Engineer: How does a small binder grip a surface where greasy side chains lie among lysines and arginines? It has to cover the hydrocarbon without stranding charges or backbone groups away from water. The target is a Fido domain-containing protein from Candidatus Paceibacterota.

Target sequence: MSGLIFLSLEEIIVIHEKMVGVGGGSTGICDITLLHAAIERPKASFAKRALYPTIWLQAAALMQSLVKNHPFIDGNKRTAFFGSMRFLSRNGWLLTATNAAVVTFVLEVETKNLEVTEIAAWLKKNCKLTKNNHPSSPI

Starting 70-residue minibinder: DPDEFTDADRDAAWYAFLDYLRKLRRQNDVDDFMDADDLDLFGRAFQVYVDIVETGNPAALRALLAEVAA

In silico complex, binder last:
Amino acid sequence: MSGLIFLSLEEIIVIHEKMVGVGGGSTGICDITLLHAAIERPKASFAKRALYPTIWLQAAALMQSLVKNHPFIDGNKRTAFFGSMRFLSRNGWLLTATNAAVVTFVLEVETKNLEVTEIAAWLKKNCKLTKNNHPSSPI
Amino acid sequence: DPDEFTDADRDAAWYAFLDYLRKLRRQNDVDDFMDADDLDLFGRAFQVYVDIVETGNPAALRALLAEVAA
Repeated sequence: MSGLIFLSLEEIIVIHEKMVGVGGGSTGICDITLLHAAIERPKASFAKRALYPTIWLQAAALMQSLVKNHPFIDGNKRTAFFGSMRFLSRNGWLLTATNAAVVTFVLEVETKNLEVTEIAAWLKKNCKLTKNNHPSSPI
Repeated sequence: DPDEFTDADRDAAWYAFLDYLRKLRRQNDVDDFMDADDLDLFGRAFQVYVDIVETGNPAALRALLAEVAA
């Protein structure tokens, strides 16, 4: 049994709703199948081997898929970032990057079409273990 | 134990952080994710969240929940 806590569809939808402004943004889902695919991608396997065997690759797969699949009408990049942050925080990791580094990185995921391995490397470099709680082992 | 910082408290802190960020965005009329003002608001709200979960302080969580509700 994995010790990692993965995000549900319901939690991603809640995150999205909180991150999209009522007056300026749409909260709708363009494609529920693409949303579900993005949420399930971190758990993907092939020939009984995990495609994303580290927490960093799992968070990166979630982020990239939400950005690229564009499952929401608005707020896909923001939801991808906060969704990945929530996934990491549930598993004991907190972001340490400066605000400027975050801006640059989130934009680059889309504009430079970053690969999952590139996203994972950035996340690993820019996160630290929570001092007070480690609810699961990343092994 | 009312002084223990539980998994439920950690979950509440995350959603309180999102609510606090949303409140700050509305108060500052910021809707654009890539706007520098939005990321400043993110940094302010996220630091509050980090402080709560790093110290494991239930009183700090209660203060954030009260701030969000006001």

Analyst: All structures here are computed, as is every verdict on whether binding goes up, goes down or holds. The binder's first helix lies against target M19, F82 and R86, a loop passes R78 and V103, and its second helix reaches M85 and L94. Each mutant is compared with the reference, the best design so far.

Engineer: What do F33P and L39A do in the binder's loop?

Analyst: Predicted affinity rises, and this mutant becomes the reference. F33 lay against target K77, R78 and V106, whereas proline touches V22 and R78. L39 loses its contacts with target N99 and V103 on becoming alanine. Proline may stiffen the loop favorably, but the swaps come together, so neither earns the credit alone.

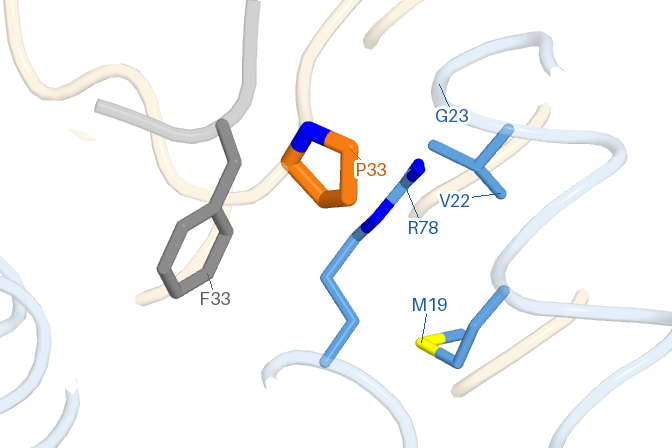
F33P near target V22 and R78, with the old binder overlaid on the new pose; in close-ups, old side chains are gray, new ones orange and target residues blue. Each close-up shows one of several predicted models, with close polar atoms joined by dashes; the text counts only contacts that most of the models share.

Engineer: And F46N, in the second helix?

Analyst: It is predicted to stabilize the complex and is carried forward. Phenylalanine rested on target M85 and L95, while asparagine hydrogen-bonds to the L95 backbone. Binder D40 also gains a bond to the backbone of target N99. A short amide probably suits this spot, where a target strand offers a polar backbone partner.

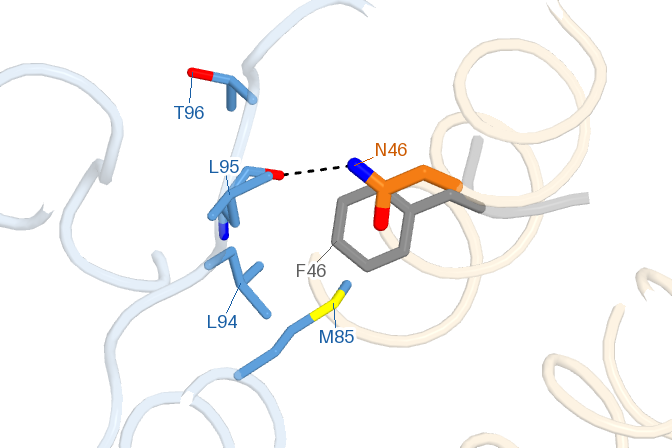
F46N beside target M85, L94 and L95.

Engineer: What about L18Q, R25P, D35E and D37E?

Analyst: They bring a large predicted loss, with no reliable pose. In the first helix, L18 lay against target K18, M19 and F82, and R25 against V22. The loop aspartates only grazed the target. A polar group in a greasy patch and a proline in a helix are both plausible causes.

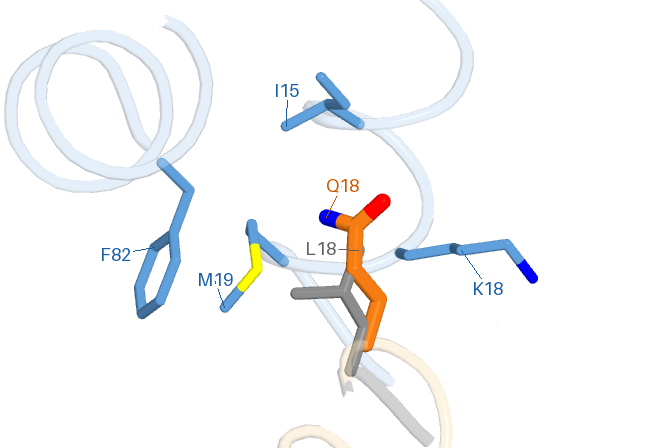
L18Q among target I15, K18, M19 and F82.

Engineer: Suppose we combine R26P, D32I, D40N and V53I.

Analyst: That mutant underperforms in silico, and the pose shifts. Loop residue D32 trades a salt bridge with target R78 for nonpolar contact with R78, F82 and V103. Binder N40 keeps the bond to target N99, I53 stays on L94, and position 26 has no steady partner either way. The lost charge pair or the helical proline could be responsible.

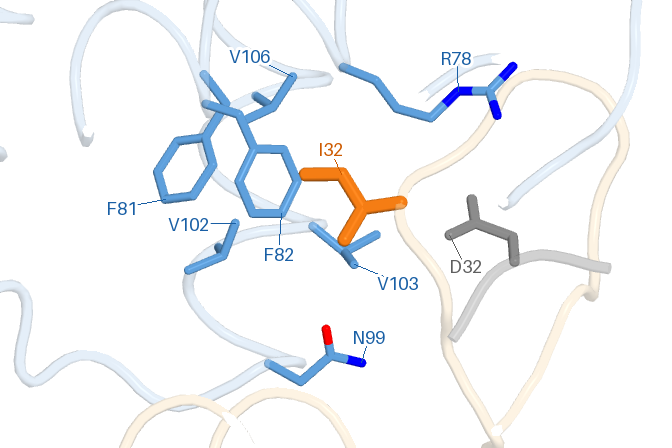
D32I near target R78, F82 and V103, with the old binder overlaid on the new pose.

Engineer: How does L41N fare?

Analyst: Predicted affinity holds steady, so the reference stays. Neither side chain at this second-helix position makes lasting contact with the target, which likely explains the tolerance.

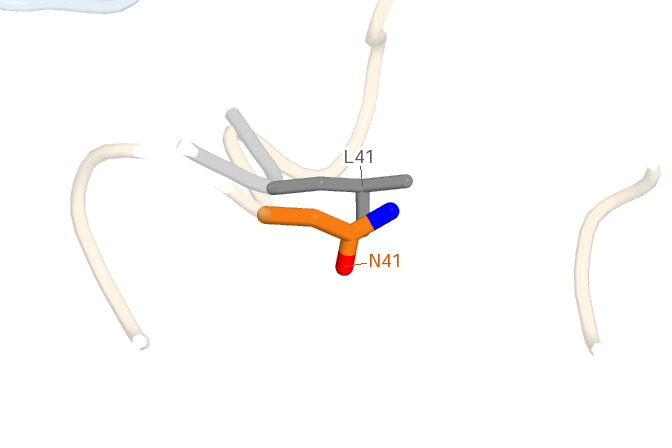
L41N, with no target residue close enough to draw.

Engineer: And D35Q, back in the loop?

Analyst: It performs about equally in silico and is not kept. Aspartate and glutamine both just brush target N99 and V103, so the charge seems to matter little here.

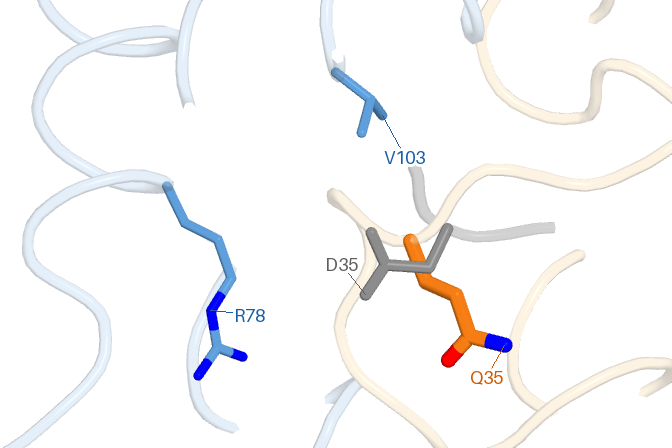
D35Q near target R78 and V103.

Engineer: What happens with W14E, L18D, D19Q and V53L?

Analyst: Predicted affinity falls sharply, and no trustworthy pose emerges. In the first helix, W14 covered target M85 and R86, L18 sat on M19 and F82, and D19 paired with K18. V53 touched target L94. Burying carboxylates where hydrocarbon used to sit is probably costly, even near positive charges, though no swap is isolated.

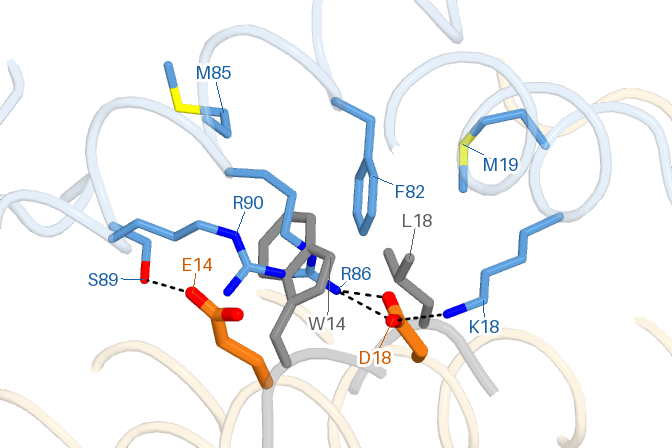
W14E and L18D facing target K18, M19, F82, M85 and R86.

Engineer: What does Y49L do alone?

Analyst: There is no clear predicted change, and the reference keeps tyrosine. From the second helix, Y49 hydrogen-bonds to target S89 and leans on L94, while leucine merely skims M85 and L94. That hydrogen bond appears dispensable, or small gains elsewhere, such as binder W14 reaching target I15, offset it.

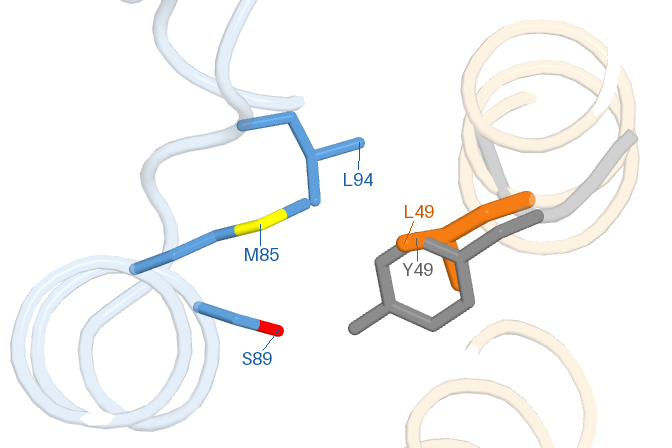
Y49L beside target M85, S89 and L94.

Engineer: Now take Y15W, L21Q, F42L and Y49D.

Analyst: They are predicted to destabilize the complex severely, leaving its pose uncertain. In the first helix, Y15 bonded to target E11 and L21 touched F82. In the second, F42 nestled among target F81, F82, M85, L95, N99 and V102. Shrinking that ring may leave a cavity, but the polar swaps at 21 and 49 could also disrupt packing.

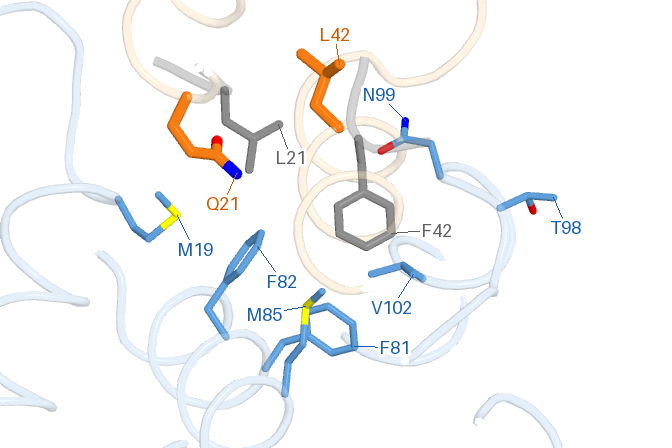
F42L and L21Q overlaid on the earlier pose, near target M19, F81, F82 and M85.

Engineer: How about W14V, P33N, V50Q and V53N?

Analyst: The mutant underperforms badly in silico, without a dependable pose. W14 had covered target M85 and R86, the P33 backbone bonded to N99, and both second-helix valines rested on L94. A smaller side chain at 14 and amides beside that leucine plausibly weaken separate nonpolar patches at once.

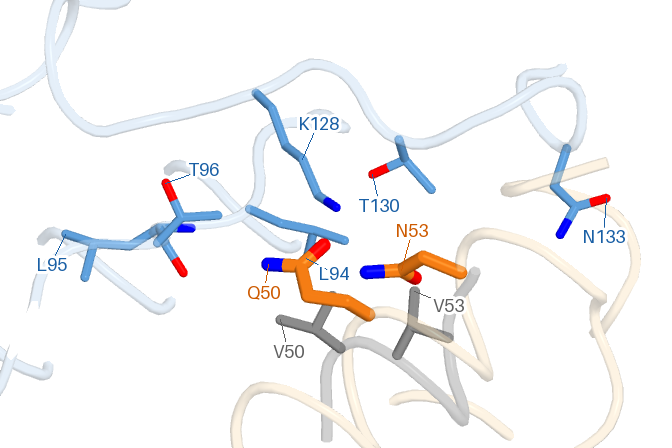
V50Q and V53N overlaid on the earlier pose, near target L94, L95 and K128.

Engineer: What comes of D40E with N57S?

Analyst: A large predicted loss. Loop residue D40 bonded to the backbone of target N99, which glutamate hardly reaches, and binder N46 loses its bond to L95. Position 57, in a later loop, has no steady target contact with either side chain. I suspect glutamate's extra methylene misplaces the carboxylate, although N57S could affect the binder's fold.

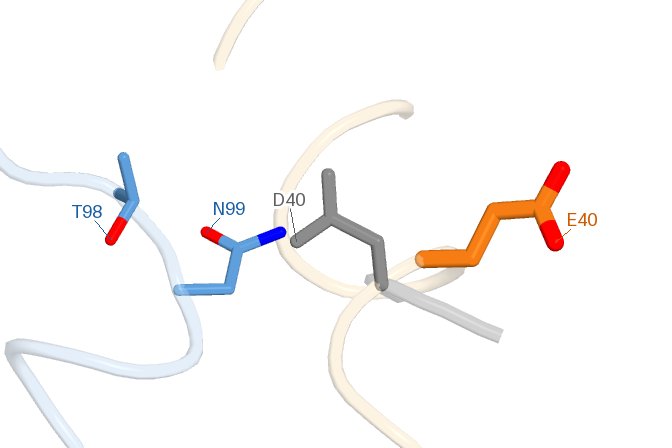
D40E beside target T98 and N99.

Engineer: And L18A with L21I, in the first helix?

Analyst: Predicted affinity falls steeply. Alanine scarcely reaches target K18 and M19 and gives up F82, while isoleucine at 21 still touches F82. Lost bulk at 18 is the likelier cause. Every mutant with a smaller or polar residue there has fared poorly, though always alongside other swaps.

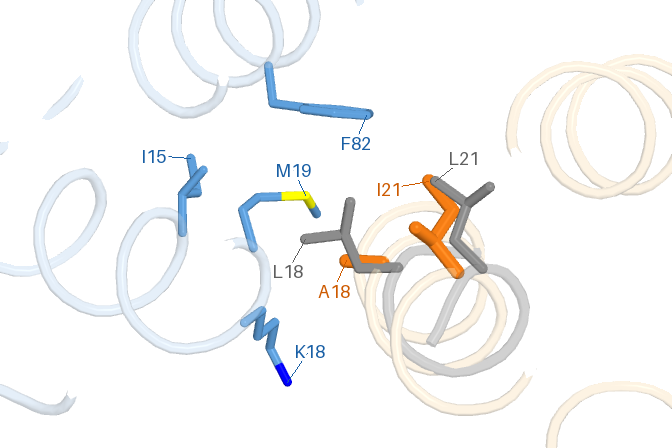
L18A and L21I against target I15, K18, M19 and F82.

Engineer: What about L21F, M34F, Q47R and V53I?

Analyst: Together they give a predicted gain and form the new reference. In the loop, M34 touched target R78, F82 and V102; phenylalanine spreads across K77, R78, F81, V102, V103 and V106. F21 adds target M19 to F82, as binder L18 moves off both toward I15. Position 47 stays clear of the target, and I53 remains on L94. The rings probably fill nonpolar space better, but their separate contributions are unknown.

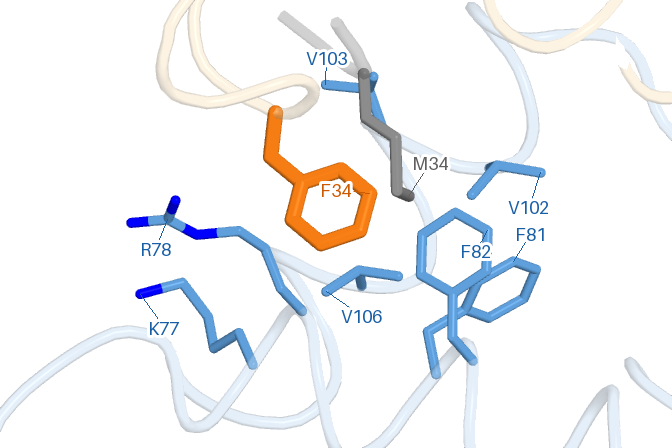
M34F among target K77, R78, F81 and V106, with the old binder overlaid on the new pose.

Engineer: How do R22E, R26D, D40E and N46Q compare?

Analyst: They are predicted to destabilize the complex greatly. In the first helix, positions 22 and 26 reverse charge but keep their contact with target V22, faint in the case of 26. Q46 retains the bond to the L95 backbone and adds M85. E40 again loses the bond to the N99 backbone, making it a suspect.

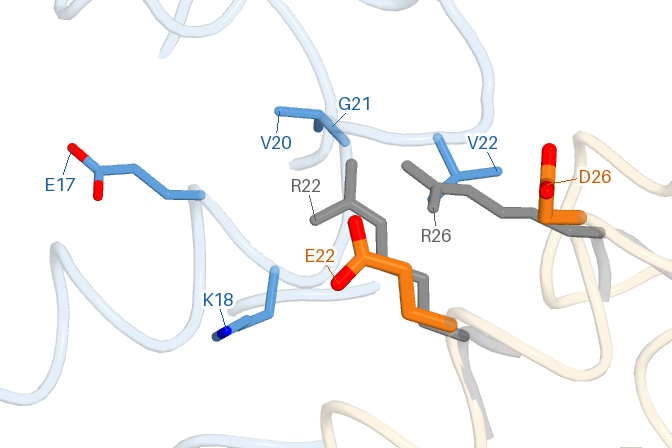
R22E and R26D near target E17, K18 and V22.

Engineer: What does D38Q do in the loop?

Analyst: Predicted affinity is essentially unchanged, so it is not adopted. D38 paired with target R78 in the starting design, but in this reference neither it nor glutamine has a steady partner. Binder D32 supplies that salt bridge instead.

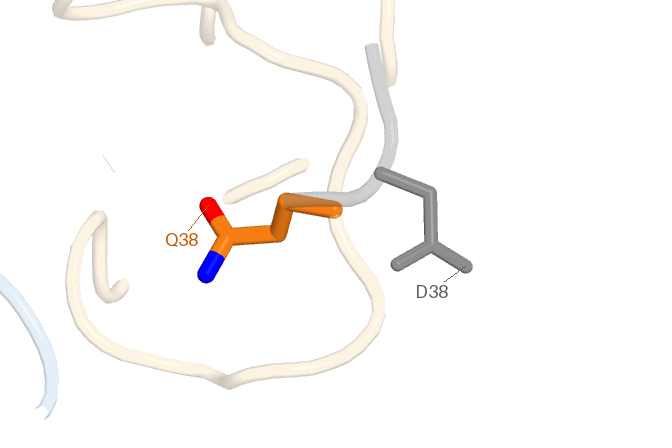
D38Q, with no target residue within drawing range.

Engineer: And R26D with D40E?

Analyst: The pair underperforms heavily in silico. E40 does hydrogen-bond to target N99, but no longer to its backbone. Position 26 loses its faint touch on target V22, and binder R22 and R25 come off that valine too. R26D may contribute, but D40E has now accompanied a large predicted loss with different partners, which points to a preference for the shorter side chain.

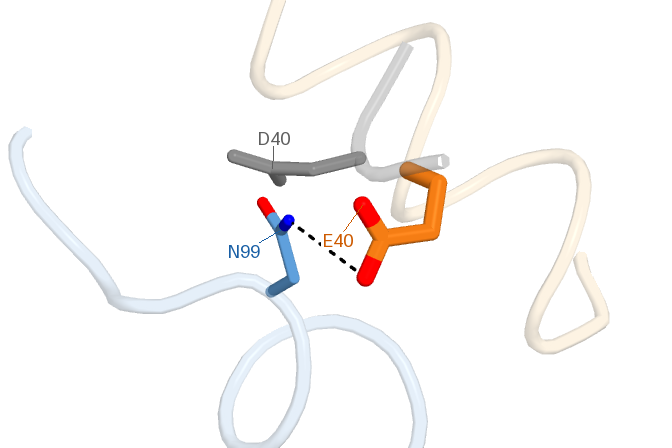
D40E beside target N99.

Engineer: What of F21L, R26K, D37S and N46Y?

Analyst: Predicted affinity falls, and the reference stands. L21 keeps target F82 but releases M19, loop residue S37 lacks aspartate's hydrogen bond to N99, and K26 grazes V22 as arginine did. Y46 packs against target M85 and L95 and still bonds to the L95 backbone, so that bond does not guarantee a good outcome. The blame cannot be divided among the swaps.

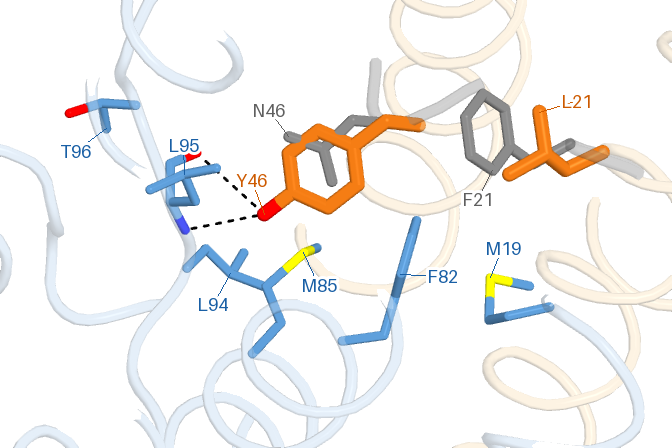
N46Y and F21L near target M19, F82, M85 and L95.

Engineer: And D38Q together with R44Q?

Analyst: The predicted result is a tie, leaving the reference in place. Neither the loop position nor the second-helix position holds on to the target, before or after, so these charges seem optional.

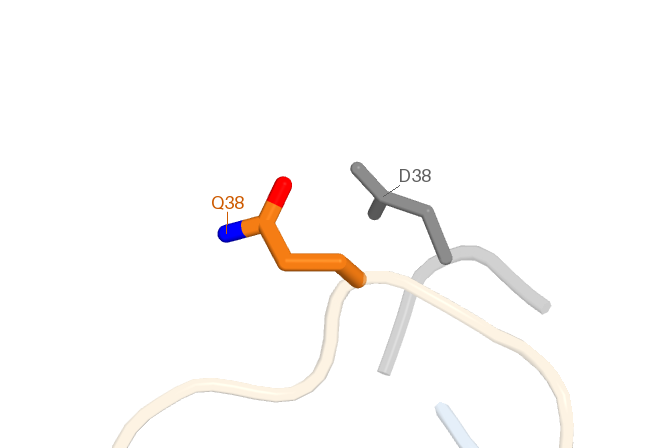
D38Q, with no target residue near enough to show.

Engineer: Which design comes out best overall?

Analyst: The one carrying L21F, F33P, M34F, L39A, F46N, Q47R and V53I. It far outperforms the start in silico and has a confidently modelled interface, though whether it really binds is unknown.

Final sequence: DPDEFTDADRDAAWYAFLDYFRKLRRQNDVDDPFDADDADLFGRANRVYVDIIETGNPAALRALLAEVAA

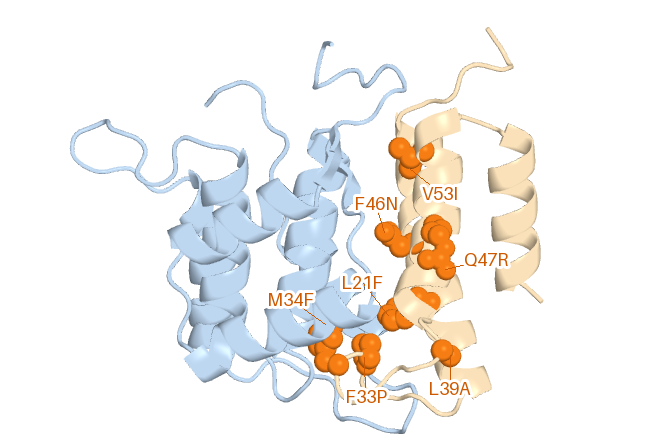
The final complex, with the target pale blue, the binder pale orange and side chains that differ from the start as orange spheres.

Engineer: So what does this target want from a binder?

Analyst: The predictions favor broad nonpolar coverage, mostly on evidence from combined swaps. Binder W14, L18, F21, F34 and F42 supply large hydrophobic side chains over target I15, M19, F81, F82, M85 and V106, while V50 and I53 cover L94. Proline at 33 and alanine at 39 suit the loop as a pair.

They also favor short polar side chains that meet the target's backbone: asparagine at 46 for L95, the one gain traced to a single swap, and aspartate at 40 for N99. Binder D11, D19 and D32 complement target R86, K18 and R78, though their individual worth is untested. Positions 35, 38, 41 and 44 accept neutral amides, and 49 accepts leucine.

The predictions argue against shrinking the hydrophobic anchors or making them polar, against lengthening D40 to glutamate and, more tentatively, against putting proline in the first helix.